Mutations in an antibody Fv against a Streptomyces sensor domain protein

The target is the Adenylyl/Guanylyl and SMODS C-terminal sensor domain-containing protein from an unclassified Streptomyces.

Target sequence (possibly a single domain; its residues take no prefix): MRINAQVLPKSGFRHGPLRRLRRVSVLQSLRFTITTDVPEPYDLYWKIRNRGPEAAALDQLRGEIIFDEDRSRIRKESTSWKGQHYVEVYIVKNGRVLATDHHDVVIS

Starting Fv (heavy chain H: and light chain L:, each numbered sequentially): VH: QVQLVQSGAEVKKPGSSVKVSCKASGGTLSNYAVSWVRQAPGQGLEWMGGISPRYGTTNYAQKFQGRVTITADESTSTAYMELSSLRSEDTAVYYCARSFQYSGGSPGYWDFSFRIWGQGTTVTVSS VL: QSALTQPASVSASPGQSITISCTGTSSEIGDYNYVSWYQQHPGKAPKLLIFDDDQRSSGVSHRFSGSKSGNTASLTISGLQAEDEADYYCASSVDGKTLVFGTGTKVTVL

The two are predicted to dock like this:
């Protein structure tokens, strides 16, 4: 299982796979998708963790689990706070976690 | 399956107000933005405004600024749209729709991909 | 302008391909604007087909594709089928905080 992170186009900024770009600026958009061999149906959960002093100072340290209610298998986010953040994903079937992945999100 | 369930049809007189509800069934509003879109008979879709319930942030289309008020109650997973000073031109079907709320996002910078729509609420304004 | 410009109607025979244009100003359809497309059958709520200019929504046929070039977004329906007869709307953010829909296009399958 793998998280794919895409930095969406913005005039004057690079875009494409975050793994290639390594970093993303503030005020850009990210699209997260997954690649998995786990067959449907399954439940998908996202965890988005904001870290670093800017997020802490603004009381934006987040780590809550977000259910993919729409079953879209997509999560979109904006980049708001500089720091070393991350996204995690969990595939759950019959009450068991079958697959997980982690993707760093460096906002500078 | 998540559904957005709207309140029933309304018949109103000019000059009055209408308040339409939109309840998330089988899901929540906590991680979503909720927008209101209307469609007059035989006409196209028109975005009125929306709310980010987690942050309390609202945005309104300039055309409706001053007449529309959008609110939400996270505890009941319900959003509301109130349109005041009604005119015959406000006769339309009113939809709620939701899109992603950015969990770490800048206020007012929204996802506008509406993946789930309510069934629509017909509001008729006549004398 | 308060609405993105679409052709009022497009018609074609089953099996043909059609393209629906959606044109705005540079502030309505440009690098900061992500275009979505909706299908609406009579009496029904709209259904999301395309988001982020060219991404198909879950469960949408590969016959639907989206693109954006300059200030024009396009929806292409290949292999036209009877059930594709509907109204189609584009939508885009005009300032990162508000949304505008296109004027709508009625697709007729001949």
């Amino acid at each position: 299982m793998r998280i794919n992170a895409q930095v969406l186009p913005k005039s004057g900024f690079r875009h494409g796979p975050l793994r290639r770009l390594r970093r993303v600026s503030v005020l850009q958009s990210l699209r997260f998708t997954i690649t998995t061999d786990v067959p449907e149906p399954y439940d998908l959960y996202w965890k988005i963790r904001n870290r670093g002093p800017e997020a802490a100072a603004l009381d934006q340290l987040r780590g809550e689990i977000i259910f993919d209610e729409d079953r879209s298998r997509i999560r979109k986010e904006s980049t708001s706070w500089k720091g070393q953040h991350y996204v995690e994903v969990y595939i759950v079937k019959n009450g068991r976690v079958l697959a997980t992945d982690h993707h760093d999100v460096v906002i500078s | 399956q998540v559904q957005l369930v709207q309140s029933g049809a309304e018949v109103k007189k000019p000059g009055s107000s209408v308040k339409v509800s939109c309840k998330a069934s089988g899901g929540t509003l906590s991680n979503y933005a909720v927008s209101w879109v209307r469609q007059a008979p035989g006409q196209g879709l028109e975005w009125m405004g929306g709310i980010s319930p987690r942050y309390g942030t609202t945005n309104y289309a300039q055309k409706f600024q001053g007449r529309v008020t959008i609110t939400a109650d996270e505890s009941t997973s319900t959003a509301y749209m109130e349109l005041s000073s009604l005119r015959s031109e406000d006769t339309a079907v009113y939809y709620c729709a939701r899109s992603f709320q950015y969990s770490g996002g800048s206020p007012g910078y929204w996802d506008f991909s509406f993946r789930i729509w309510g069934q629509g609420t017909t509001v008729t304004v006549s004398s | 302008q308060s609405a993105l410009t679409q052709p009022a109607s497009v018609s074609a025979s089953p099996g043909q391909s059609i393209t629906i244009s959606c044109t705005g100003t540079s502030s309505e359809i440009g690098d900061y604007n992500y275009v979505s497309w909706y299908q609406q059958h009579p009496g029904k709520a709209p259904k999301l087909l395309i988001f982020d200019d060219d991404q198909r929504s879950s469960g949408v046929s590969h016959r639907f594709s989206g693109s954006k070039s300059g200030n024009t977004a396009s929806l292409t329906i290949s292999g036209l089928q009877a059930e594709d007869e509907a109204d189609y709307y584009c939508a885009s953010s005009v300032d990162g905080k508000t949304l505008v829909f296109g004027t709508g296009t009625k697709v007729t399958v001949l």

All structures and outcomes here are computed predictions, and none has been measured.

1. How does L:Y34P, in CDR-L1, compare with the starting design? It comes out ahead in the prediction and becomes the running best. The tyrosine rests against target L8 and hydrogen bonds to the backbone of P9, whereas the proline makes no lasting contact. Nearby, L:Y32 gains packing against P9, while H:S103 loses a backbone hydrogen bond to E77. Proline may favor a useful loop shape, but the contacts alone do not explain the gain.

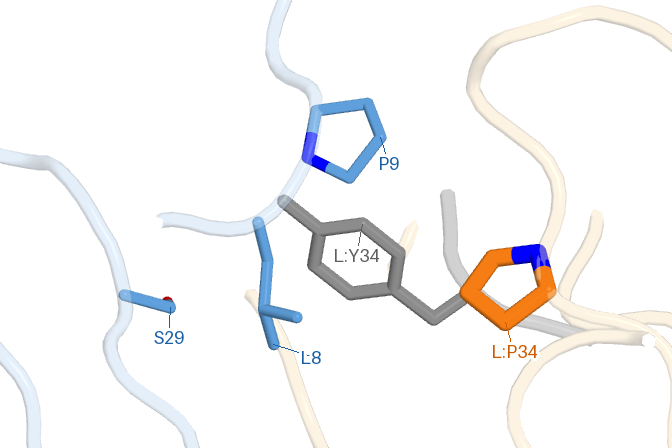
L:Y34P beside target L8, P9 and S29, with the old side chain in gray, the new one in orange and the target residues in blue. These views use one predicted model apiece and draw its polar contacts as dashes; the description keeps to bonds found in a majority of the models.

2. What happens with H:G27K/H:P107H, in CDR-H1 and CDR-H3? The variant ranks better, and both mutations enter the running best. The glycine only grazes E69, and the lysine only grazes F67 and E69. The histidine, however, packs against target L27, where the proline has no stable contact. H:Y32 gains a hydrogen bond to E69 as H:T28 loses one, and H:Q101 picks up R75 packing and a hydrogen bond to the F67 backbone. Covering the hydrophobic L27 is a plausible benefit, though this pair cannot assign the credit.

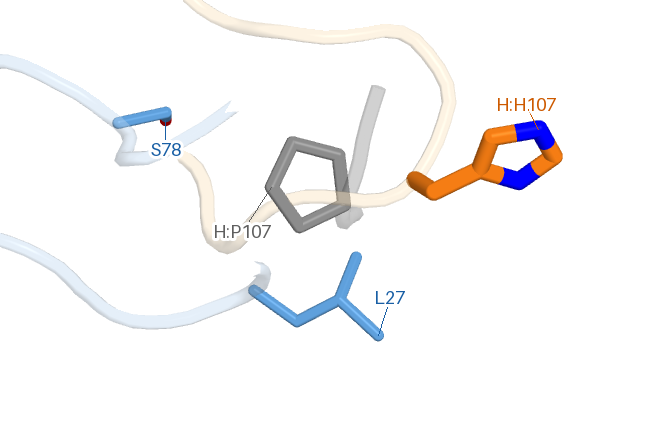
H:P107H with target L27 and S78.

3. How does H:R98L/H:Y109F, both in CDR-H3, fare? It falls far behind, with no reliable binding pose predicted. In the running best, H:R98 forms salt bridges with E69 and D70, and H:Y109 lies against K10. Leucine cannot pair with that acidic loop, while phenylalanine removes only a hydroxyl. The lost charge is therefore the likelier cause, although the mutations are not tested separately.

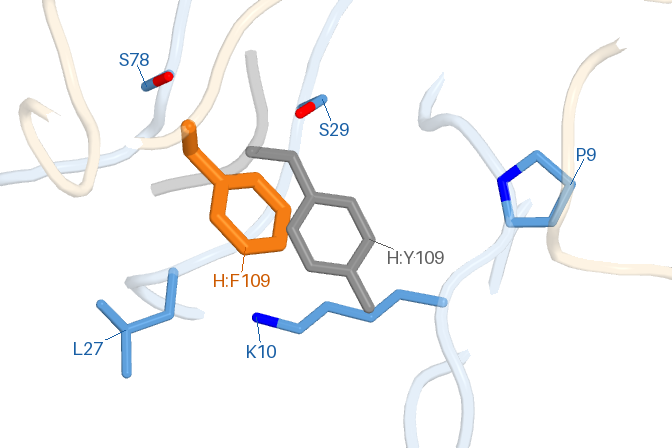
H:Y109F laid onto the earlier design's pose, with target P9, K10, L27, S29 and S78.

4. What is the effect of H:K27G/H:Q101Y, in CDR-H1 and CDR-H3? The pair is predicted to be tolerated, ranking about level, and is not kept. Position H:27 remains at the fringe of E69. The glutamine at H:101 hydrogen bonds to R75 and the backbones of F67 and K76, but the tyrosine holds no persistent contact. New contacts may compensate: H:Y102 packs against S29, and the backbones of H:T28 and H:S103 bond to E69 and S78, respectively. Neither the lysine nor the glutamine appears indispensable.

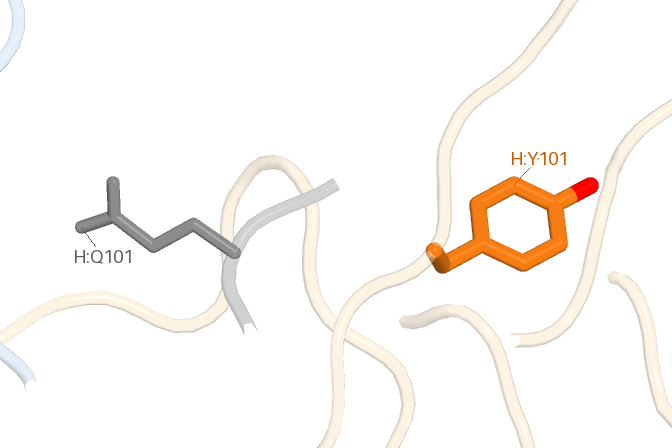
H:Q101Y, with the old binder laid onto the new pose and no target residue close enough to draw.

5. Where does H:H107L, in CDR-H3, rank? It ranks worse, so the histidine stays. The histidine packs against target L27, which the leucine hardly reaches. A leucine might seem a natural partner for another leucine, but the result suggests that the flat ring fits this spot better and that hydrophobicity alone is not enough.

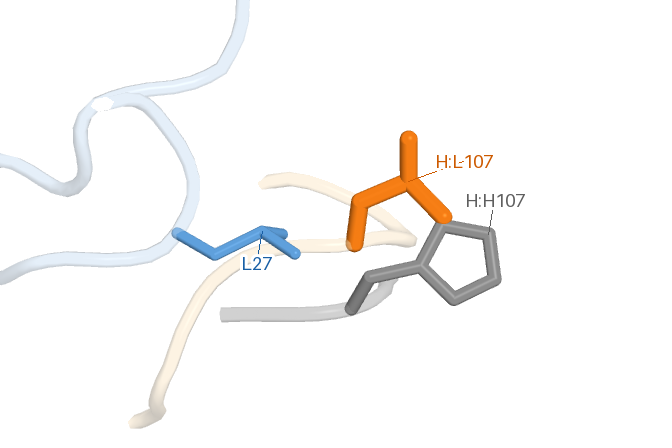
H:H107L with target L27.

6. What follows from H:Q101K/H:I116P, both in CDR-H3? The prediction finds it severely damaging and yields no trustworthy pose. In the running best, H:Q101 lies along R75 and K76, and H:I116 packs against D70. Lysine would bring positive charge toward a basic stretch of the target, and proline could distort the base of the binder's loop. Either may be responsible, and both are dropped.

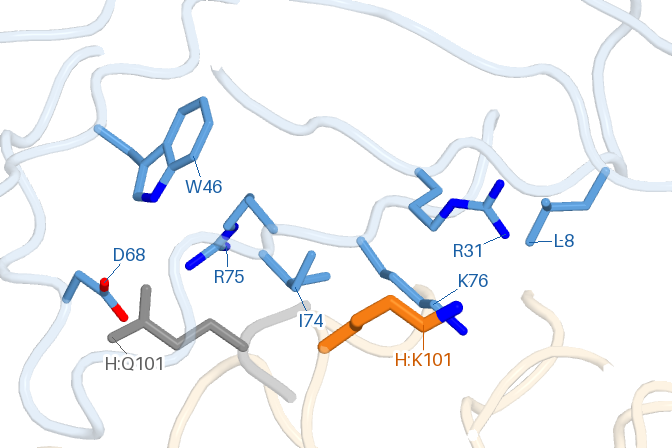
H:Q101K laid onto the earlier design's pose, with target L8, R31, W46, D68, I74, R75 and K76.

7. How does H:N31Y/H:Q101P, in CDR-H1 and CDR-H3, compare? It comes out behind and is set aside. The tyrosine keeps the asparagine's packing against I66 and also packs against and hydrogen bonds to E64. The proline retains R75 packing and the backbone bond to K76, but loses the hydrogen bonds to F67 and R75. Elsewhere H:H107 gains W81, while the H:Y32 bond to E69, H:I116 packing on D70 and L:Y32 packing on P9 disappear. Since variant 4 tolerates losing the glutamine, proline's rigidity is a more plausible culprit than the missing side-chain bonds.

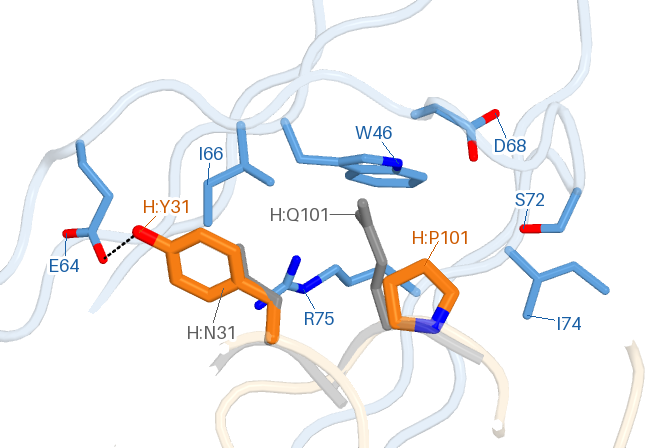
H:N31Y/H:Q101P with target W46, E64, I66, D68, S72, I74 and R75.

8. What does H:Y32H/H:R115E, in CDR-H1 and CDR-H3, do? The variant ranks far worse, without a dependable pose, and the running best stands. H:Y32 packs against E69 and D70 and hydrogen bonds to E69, while H:R115 bonds to the D70 backbone and rests on S72. Both mutations thus affect the same acidic loop. Histidine has less reach than tyrosine, and glutamate would probably be repelled, but their shares cannot be separated here.

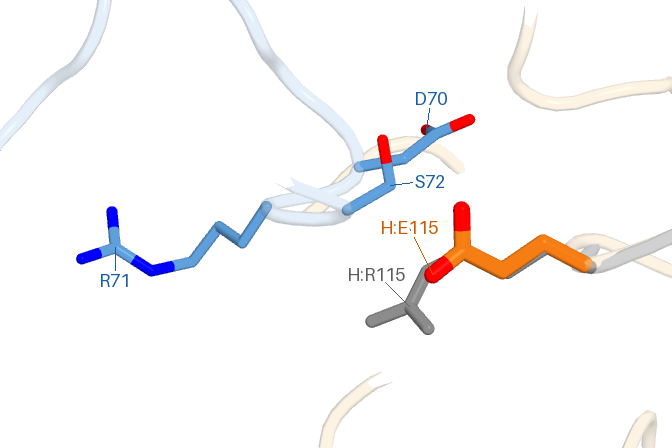
H:R115E laid onto the earlier design's pose, with target D70, R71 and S72.

9. How does H:Y109K, in CDR-H3, fare? The ranking is essentially unchanged, and the tyrosine is retained. Its packing against K10 gives way to a hydrogen bond from the lysine's backbone to S78. Tolerance of so different a side chain suggests that this position is permissive, which points further toward H:R98L as the problem in variant 3.

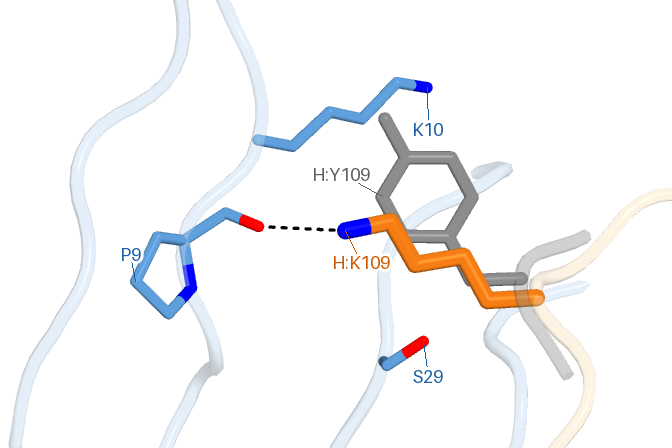
H:Y109K with target P9, K10 and S29.

10. What happens with H:N31Y/L:Y32E, in CDR-H1 and CDR-L1? The pair is predicted to be advantageous and becomes the running best. H:Y31 packs against I66, as the asparagine does. L:Y32 covers P9, K10 and S11, whereas the glutamate touches only K10; its charge may suit that lysine, though no salt bridge appears. H:S103 gains backbone-to-backbone hydrogen bonds with K76 and S78, and H:V2 meets D70, while H:Y32 loses its bond to E69. Closer pairing with the target strand may explain the gain, but neither mutation can claim it alone.

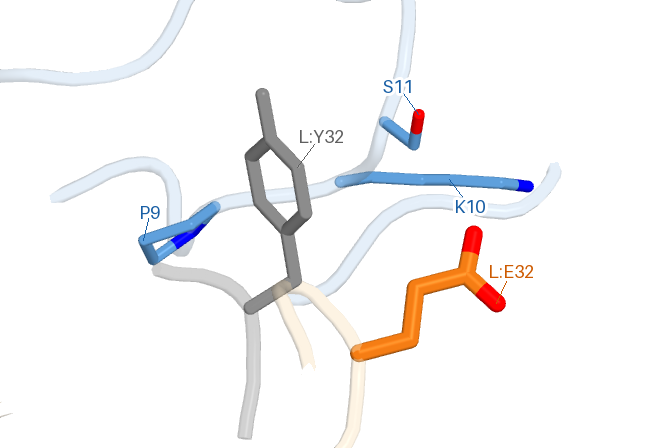
L:Y32E with target P9, K10 and S11.

11. What is the effect of H:G26P, in CDR-H1? It lands behind in the prediction and is not adopted. The glycine merely brushes E69, and the proline makes no sustained contact. The larger changes are around it: the H:K27 backbone bond to E69, the H:Y32 bond to D70 and H:V2 packing on D70 all vanish. New bonds from H:Y31 to E64 and H:Q101 to R75 evidently do not compensate. Glycine's flexibility probably helps its neighbors settle against the acidic loop.

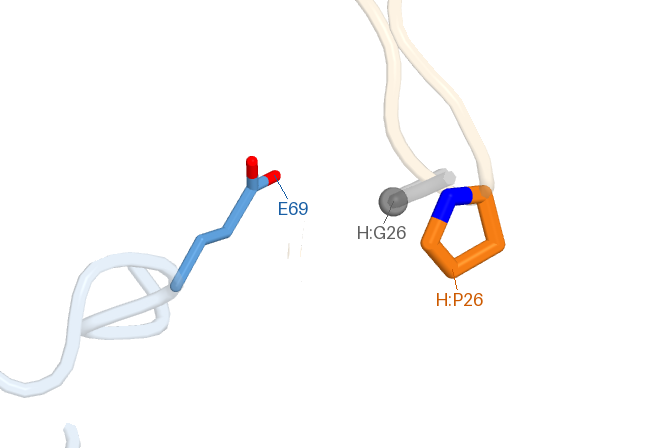
H:G26P with target E69.

12. Where does H:H107P, which restores the original CDR-H3 residue, rank? It ranks worse, and the histidine remains. Packing against target L27 is lost, along with the H:S103 backbone bonds to K76 and S78 and the H:K27 backbone bond to E69. This isolated reversal supports a real contribution from the histidine to the gain in variant 2. Both leucine and proline lose the L27 packing, and both fall behind.

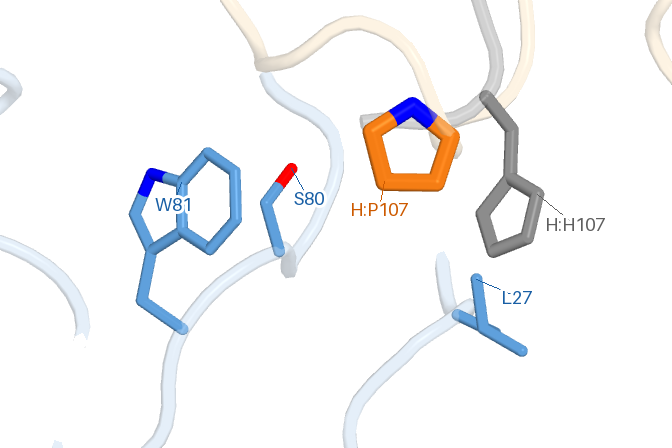
H:H107P with target L27, S80 and W81.

13. How does H:Y32W, in CDR-H1, compare? It is predicted to be strongly damaging and is discarded. The tyrosine packs against E69 and D70 and now hydrogen bonds to D70, but the tryptophan keeps no steady hold on either. H:V2 also loses D70, and H:Q101 loses its bonds to F67 and K76, despite gains by H:Y31 at E64 and H:Y102 at S78. The bulkier ring, lacking the hydroxyl, seems to fit poorly and unsettle the surrounding interface.

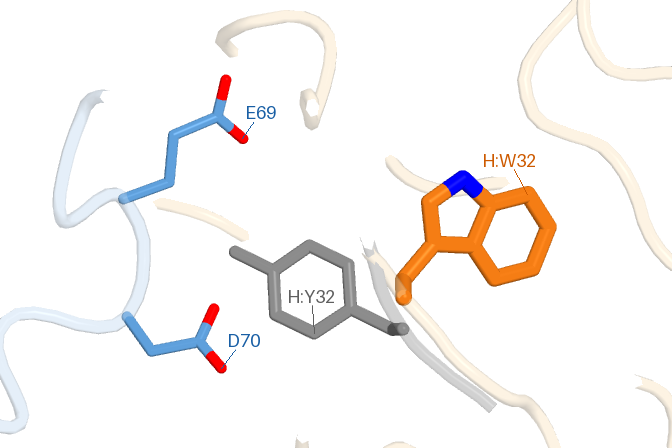
H:Y32W with target E69 and D70.

14. What follows from H:Y32H/H:S103M, in CDR-H1 and CDR-H3? The variant comes out behind, leaving the running best unchanged. The histidine only skims D70, and H:R98 loses its salt bridge to E69. The serine hydrogen bonds to R62, R75 and E77 and pairs with the backbone of K76 and S78. Methionine keeps only a bond to R62, through its backbone, and instead packs against R62, I66 and R75. H:Q101 gains a bond to R75, but H:G104 and H:S106 lose theirs to S78 and S80. Packing seems a poor substitute for this polar network, though either mutation could cause the drop.

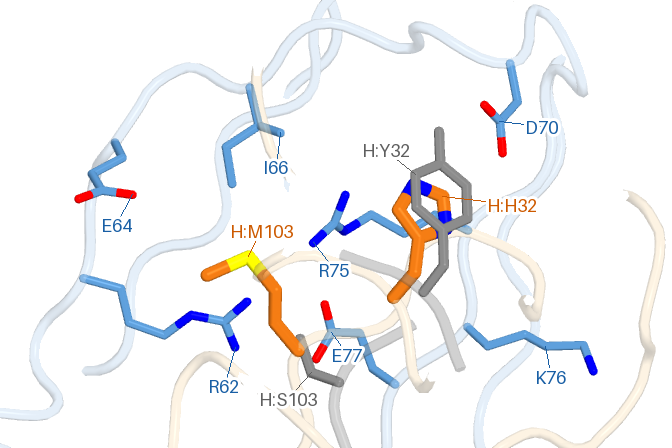
H:Y32H/H:S103M with target R62, E64, I66, D70, R75, K76 and E77.

The best design overall is variant 10, which carries H:G27K/H:N31Y/H:P107H/L:Y32E/L:Y34P. It ranks far better than the start, and its interface is predicted with confidence.

Final sequence: VH: QVQLVQSGAEVKKPGSSVKVSCKASGKTLSYYAVSWVRQAPGQGLEWMGGISPRYGTTNYAQKFQGRVTITADESTSTAYMELSSLRSEDTAVYYCARSFQYSGGSHGYWDFSFRIWGQGTTVTVSS VL: QSALTQPASVSASPGQSITISCTGTSSEIGDENPVSWYQQHPGKAPKLLIFDDDQRSSGVSHRFSGSKSGNTASLTISGLQAEDEADYYCASSVDGKTLVFGTGTKVTVL

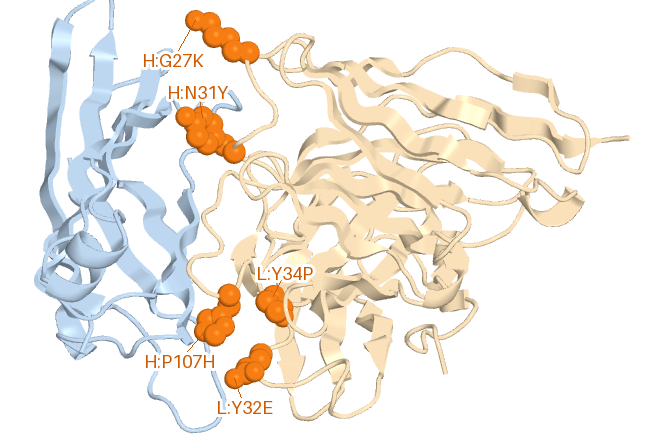
The whole final complex, with the target in pale blue, the binder in pale orange and the side chains that differ from the start as orange spheres.

The predictions favor a binder that holds the target's acidic E69–D70 loop with tyrosine at H:32 and arginines at H:98 and H:115, supported by a flexible glycine at H:26. Along the R75–S78 strand they favor backbone pairing through H:101 and a small, polar serine at H:103, with histidine at H:107 against target L27. Evidence for the arginines and the serine comes only from paired mutations. Salt bridges from H:D111 to K76, L:D52 to R31 and K76, and H:R54 to E64 also appear in the model, but are untested.

At the edge, the predictions favor L:P34 and the combination of H:Y31 against I66 with L:E32 beside K10, while H:27 and H:109 appear more forgiving. They disfavor tryptophan at H:32, proline at H:26, and leucine or proline at H:107. Less certainly, they argue against removing positive charge near E69 and D70, placing lysine or proline at H:101, putting proline at H:116, or replacing H:S103 with a long hydrophobic side chain.